# Mutating a minibinder against a Gordonia DUF4440 protein

Target, a DUF4440 domain-containing protein from Gordonia: MSSDIEVDRELATLEPIFHRLPPRADRRAIGALLEPDFFEVGASGVVYTRHVVLDVVEQRYRDGQDPNDAAWTITDFHSIALATDAYLVTYRLRFQERLSRRCTLWRRRDSAWKALYHQGTACDPADATPS

Starting minibinder, 77 residues: MKIKVYERKALGNVVVAFDYNDKHYNVAIDIDDGEVLGANIFDEKGNFRPYYFDEDEDDDEMKKVKKIAKEAFKKYQ

The two are predicted to dock like this:
């Protein structure tokens, strides 16, 4: 039976697909990690359907998107069990000088994980300070 | 050494996870050809960032991390 830390570690292997294209991952590979009705909301409030997200992934794959190791760091990575096989992941993402908060709803079926929803919210660094 | 292997079948790779030198590492390895694809380096709080291996720029620690991951992958197969 998975512990909270084991689930956190498993989901940490998958969550970066939203911020950096994994090496050798194409449209089919990324699509296998998304529920049929997956969608996301960008930091601007724009809604992206599964189809649009996969089109973007495919374009990045063809363009050979160069991940910048210094470009992103994930902090405060945490999962919350919502049900037996449903988890909410939340974390802070730093991409260069931009800070955002992220959440992803992951569902586990037959030991395979699929994302149902992803959302990013841009942070004002000043708002991150307790007041 | 305690080593865990996570399969990411959709992505065609595995993640070899272990502690080394007071850090935690997730190293991704292609299932088909055994190529090391990259790593995530974790601190004590579980914060993490990517690392890409480069034979000209890897320090001794990262060379050892890569070797550990490759050896674990051979045993996993």
């Amino acid at each position: 039976m998975s512990s909270d830390i084991e689930v956190d570690r498993e989901l940490a292997t998958l969550e970066p697909i939203f911020h950096r294209l994994p090496p050798r991952a194409d449209r089919r590979a990324i699509g296998a990690l998304l529920e049929p009705d997956f969608f996301e909301v960008g930091a601007s409030g724009v809604v992206y359907t599964r189809h649009v997200v996969l089109d973007v992934v495919e374009q990045r794959y063809r363009d050979g998107q160069d991940p910048n190791d210094a470009a992103w760091t994930i902090t405060d990575f945490h999962s919350i069990a919502l049900a037996t096989d449903a988890y909410l992941v939340t974390y802070r993402l730093r991409f260069q000088e931009r800070l955002s908060r992220r959440c992803t709803l992951w569902r586990r079926r037959d030991s395979a994980w699929k994302a149902l929803y992803h959302q990013g919210t841009a942070c004002d660094p000043a708002d991150a300070t307790p007041s | 050494m305690k080593i865990k292997v996570y399969e990411r079948k959709a992505l065609g790779n595995v993640v070899v996870a272990f502690d080394y030198n007071d850090k935690h590492y997730n190293v991704a390895i292609d299932i088909d050809d055994g190529e090391v694809l990259g790593a995530n380096i974790f601190d004590e709080k579980g914060n993490f960032r990517p690392y890409y291996f480069d034979e000209d720029e890897d320090d001794d620690e990262m060379k050892k991390v890569k070797k550990i991951a490759k050896e674990a992958f051979k045993k996993y197969q």

The binder meets the site with its strands and loops. The target offers a helical face running from E6 to L14, a loop bearing R20, P23 and R24, a nonpolar patch at A29 and L33, and a strand from W72 to T75. All structures and binding outcomes here come from prediction, and none has been measured.

## 1. N40L

What happens when N40L replaces a polar amide with leucine on binder strand 4?

Result: The variant is predicted to bind better and becomes the working design. Asparagine only grazes target A12, P16 and W72, whereas leucine rests against W72. A nonpolar side chain probably makes a better partner for that broad ring system.

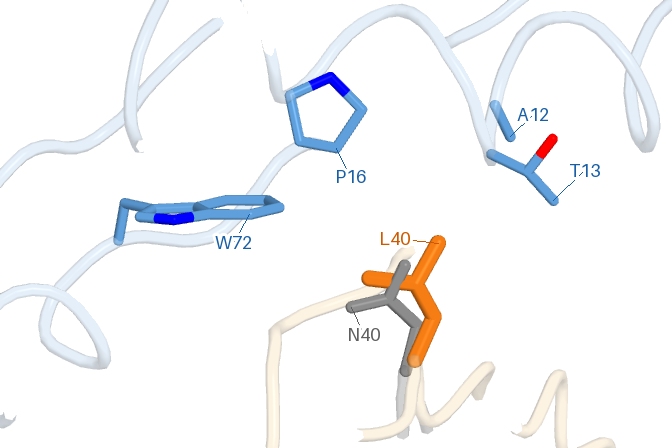
N40L near target A12, T13, P16 and W72, with the old side chain gray, the new one orange and target residues blue. Here and below, any dashes link polar atoms that lie close in one sampled model; the text counts only contacts that most of the models share.

## 2. F48L

How does F48L, removing an aromatic ring from binder strand 5, fare?

Result: It is predicted to bind worse, so F48 stays. Phenylalanine nestles among target A12, W72, I74 and F77. Leucine keeps the first three contacts and the backbone hydrogen bond to I74, but misses F77, and some helix contacts disappear elsewhere. A large, flat ring may fill this space better.

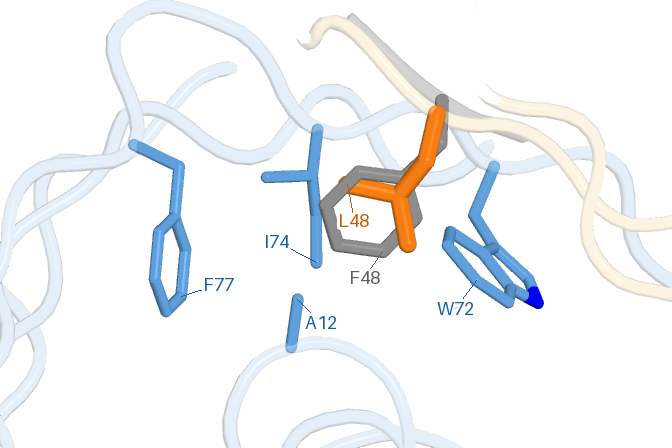
F48L among target A12, W72, I74 and F77.

## 3. P50M

What does P50M, putting flexible methionine on binder strand 5, do?

Result: Predicted binding is far worse, and the mutation is dropped. Proline lies against target A70 and W72, while methionine touches P16 and W72. Binder L40 also shifts from target W72 to A12 and T13. Proline's compact, rigid ring may help set the local geometry.

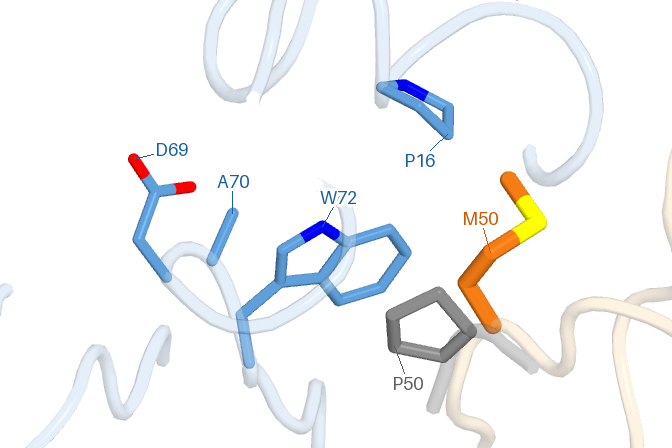
P50M beside target P16, D69, A70 and W72.

## 4. D30E

Does it matter if D30E lengthens an acidic side chain on binder strand 3?

Result: This variant is predicted to bind far worse, and D30 remains. Aspartate lies against target R24 and forms a salt bridge with it. With glutamate the complex cannot be placed reliably, so its contacts are unknown. Since the charge is unchanged, side-chain length is the likely problem.

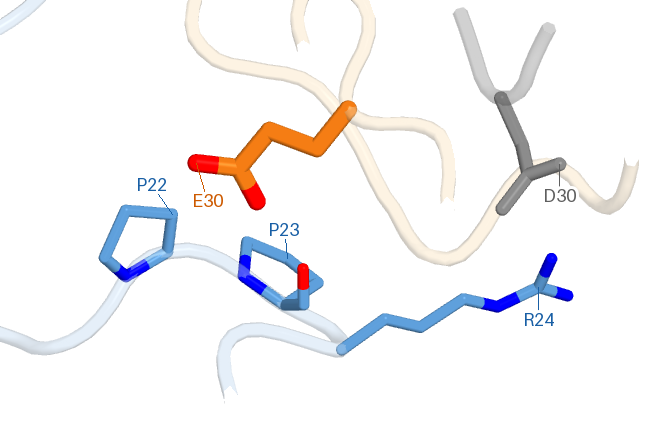
D30E laid onto the earlier design's pose, with target P22, P23 and R24.

## 5. K4V

What follows when K4V removes a positive charge from binder strand 1?

Result: Predicted binding is about the same, and the working design keeps K4. Lysine forms a salt bridge with target E6, while valine makes no lasting contact. That bridge seems to add little, perhaps because water competes for both charges.

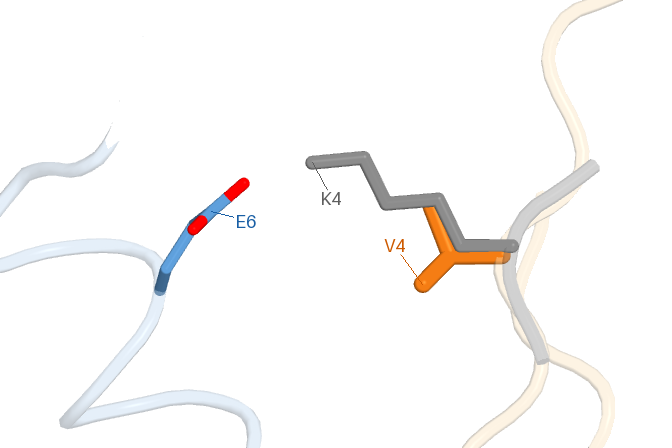
K4V next to target E6.

## 6. F48D

How does the binder respond to F48D, a short acid on strand 5?

Result: It is predicted to bind far worse, so F48 is retained. No dependable model of the complex emerges. Aspartate probably cannot replace the ring's packing against target A12, W72, I74 and F77, and burying a charge among nonpolar groups is generally costly.

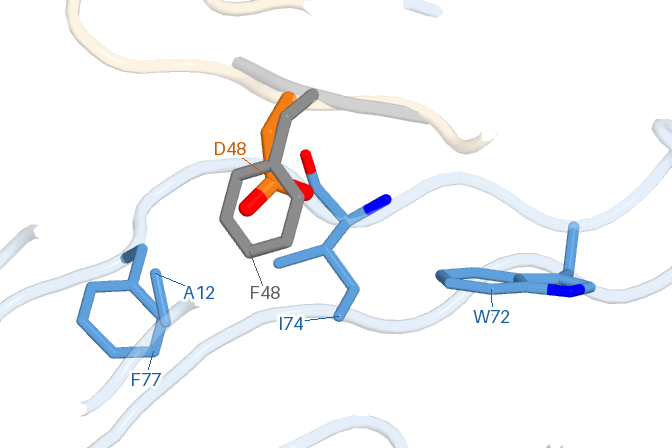
F48D with target A12, W72, I74 and F77.

## 7. P50Y

What if P50Y adds an aromatic ring to binder strand 5?

Result: The variant is predicted to bind far worse and is set aside. Tyrosine keeps proline's contact with target W72 but loses A70, and binder K4, Y6 and V15 lose packing against the target helix. As with methionine, added bulk or a freer backbone may disturb the fit.

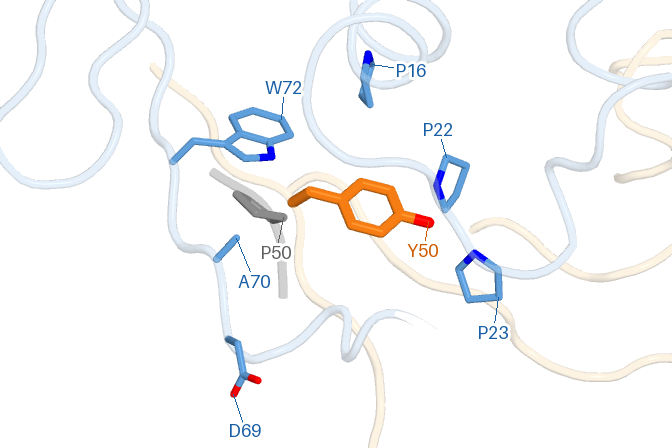
P50Y amid target P16, P22, P23, D69, A70 and W72.

## 8. P50I

How does P50I, a branched nonpolar side chain at the same binder position, compare?

Result: It too is predicted to bind far worse, leaving P50 in place. Isoleucine touches target A70 and W72 just as proline does, yet binder strand 1 loses packing against target E6, E10 and L14. Together, the three replacements suggest that proline's shape and backbone constraint matter more than nonpolar contact alone.

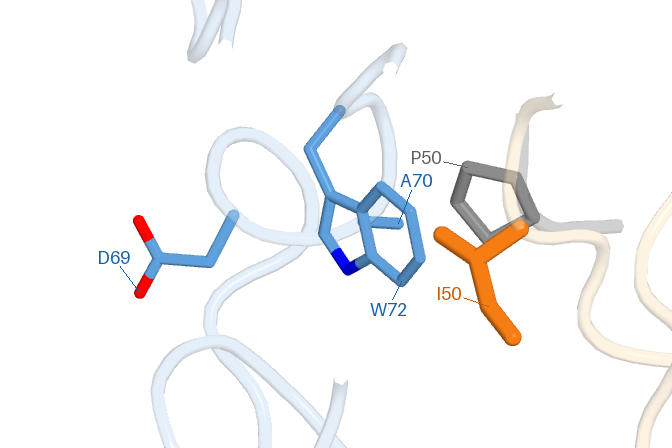
P50I alongside target D69, A70 and W72.

## 9. R8Q

What comes of R8Q, a shorter, neutral side chain on binder strand 1?

Result: The design is predicted to bind better, and R8Q joins N40L in the working design. Arginine lies against target T13 and L14 and hydrogen-bonds to the T13 backbone, while glutamine only brushes them. Elsewhere, binder N26 gains a hydrogen bond to the target R9 backbone and binder L40 reaches target T13, though binder L11 and V15 each lose some packing. The benefit may therefore come indirectly, through how the binder sits.

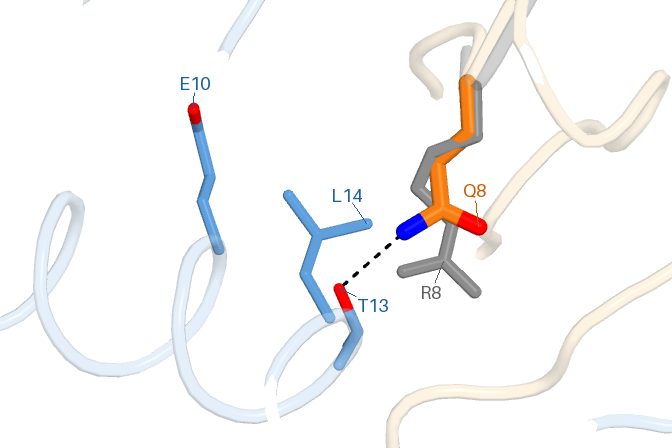
R8Q near target E10, T13 and L14.

## 10. G38E

What happens when G38E adds an acidic side chain to binder strand 4?

Result: Better binding is predicted, and the mutation is carried forward. Glycine has no consistent contact, but glutamate forms a salt bridge with target R20 and leans on P23. It likely suits this loop in two ways, offering charge to the arginine and a hydrocarbon stem to the proline.

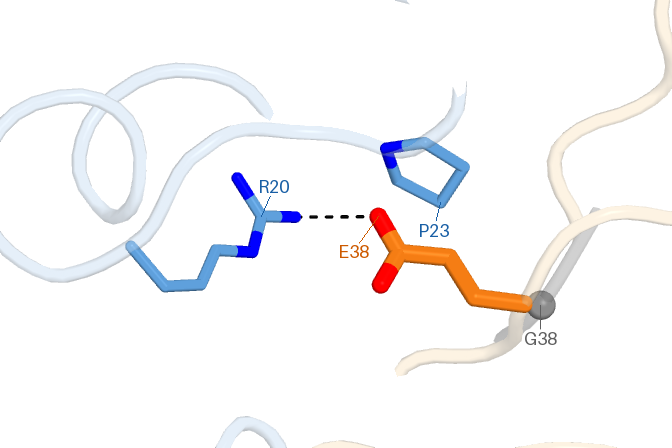
G38E beside target R20 and P23.

## 11. E7P

How does E7P, placing proline in binder strand 1, turn out?

Result: Predicted binding is essentially unchanged, and E7 stays. Neither residue holds a contact with the target. Nearby gains and losses may cancel: binder Y6 and Q8 gain hydrogen bonds, for example, while binder K4 loses a salt bridge to target E10.

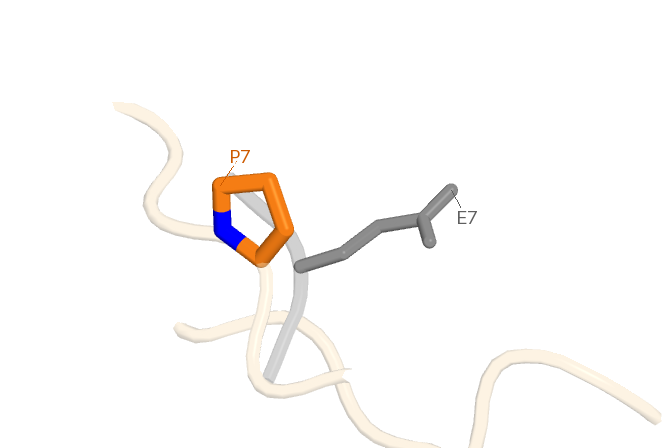
E7P, with no target residue close enough to draw.

## 12. Y20F

Does Y20F, removing a hydroxyl from binder strand 2, make a difference?

Result: The variant is predicted to bind about as well and is not adopted. Neither ring engages the target steadily, so the hydroxyl appears to play little part at the interface.

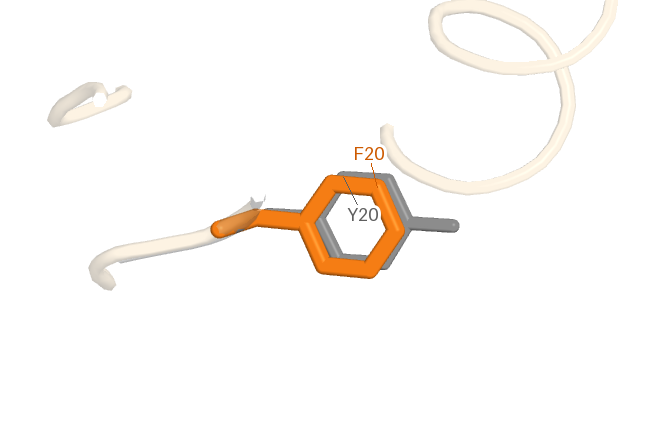
Y20F, with no target residue within drawing range.

## 13. L11F

What does L11F, enlarging a nonpolar side chain in a binder loop, bring?

Result: The design is predicted to bind far worse, so L11 is kept. Leucine touches target L33, whereas phenylalanine reaches L14, P22, A25, A29 and L33, and binder A10 loses target A32. The broader contacts do not explain the drop, though the ring might force the loop into an awkward position.

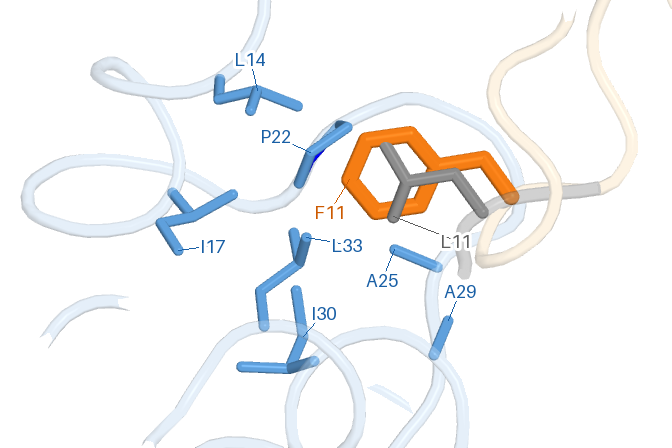
L11F among target L14, I17, P22, A25, A29, I30 and L33.

## 14. N47D

What if N47D turns an amide into an acid on binder strand 5?

Result: Predicted binding holds level, and N47 remains. Both residues rest against target T75. Aspartate adds a hydrogen bond to the backbone of target D76 but also approaches its negative charge, so repulsion may offset the gain.

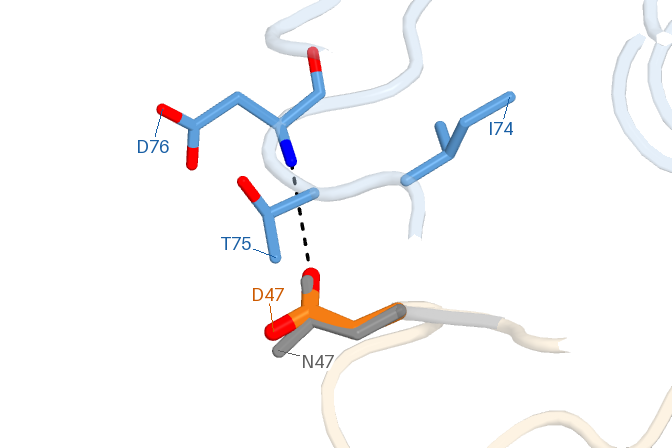
N47D next to target I74, T75 and D76.

## 15. F48Y

How does F48Y, adding a hydroxyl to the ring on binder strand 5, fare?

Result: It is predicted to bind about equally well, and the working design keeps F48. Tyrosine preserves packing with target A12, W72 and I74 and the backbone bond to I74. It gains a hydrogen bond to the A12 backbone, while binder H24 and N26 lose theirs to target R9. Like leucine it misses target F77, suggesting that the aromatic ring matters more than that particular contact.

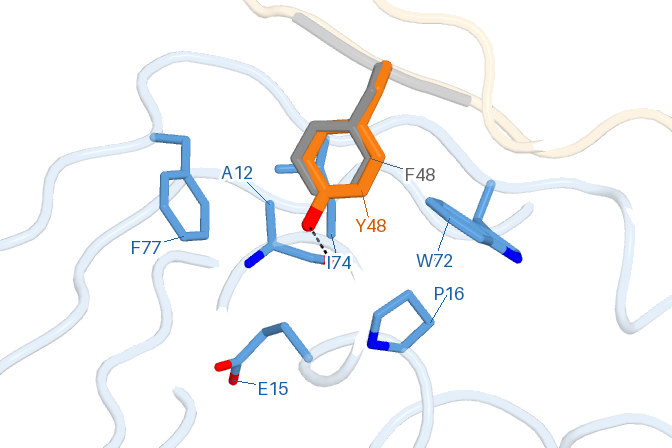
F48Y amid target A12, E15, P16, W72, I74 and F77.

## 16. E38H

What follows when E38H swaps an acid for histidine on binder strand 4?

Result: The variant is predicted to bind worse, so E38 stays. Histidine touches target P22 but gives up glutamate's salt bridge with R20 and its contact with P23. Interactions with target R9 and E10 also fall away. As both glycine and histidine trail glutamate, negative charge probably matters here.

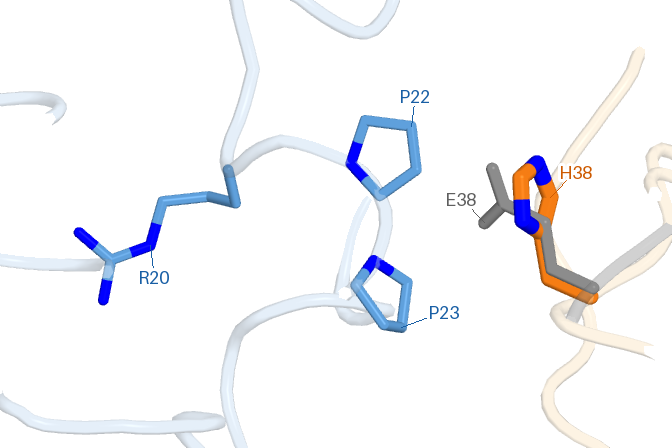
E38H near target R20, P22 and P23.

## 17. E71K

What is the effect of E71K, reversing a charge on the binder's helix?

Result: Predicted binding is much the same, and the mutation is left out. Neither side chain makes a sustained target contact, which likely explains the tolerance.

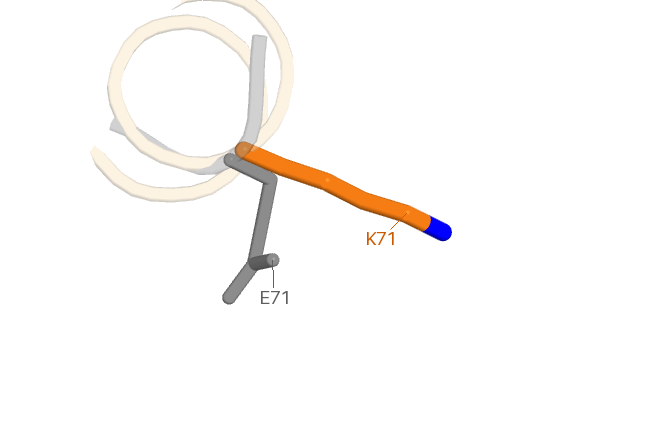
E71K, with no target residue near enough to show.

## The best design

The best design combines N40L/R8Q/G38E. It is predicted to bind far better than the start, and its interface is modelled with confidence.

Final sequence: MKIKVYEQKALGNVVVAFDYNDKHYNVAIDIDDGEVLEALIFDEKGNFRPYYFDEDEDDDEMKKVKKIAKEAFKKYQ

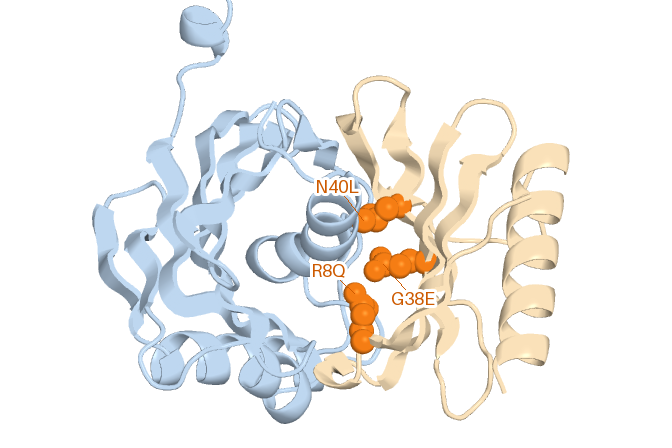
The whole final complex, with the target pale blue, the binder pale orange and the side chains changed by N40L/R8Q/G38E as orange spheres.

## What does this target want from a binder?

Around target W72, the predictions favor well-fitted nonpolar binder residues: leucine at 40, phenylalanine or tyrosine at 48 with its backbone bonded to target I74, and proline at 50. At the target's arginine-bearing loop, they favor acids of suitable reach: binder D30 for target R24, which binder D33 also pairs with, and binder E38 for target R20. Along the target helices, they prefer glutamine to arginine at binder position 8 and leucine to phenylalanine at 11.

The predictions argue against replacing binder P50, removing the ring at 48 (especially for an acid), lengthening D30, adding bulk at 11 or giving up the charge at 38. They tolerate the mutations tried at binder positions 4, 7, 20, 47 and 71, and they appear to reward fit and well-placed charge more than extra contacts alone.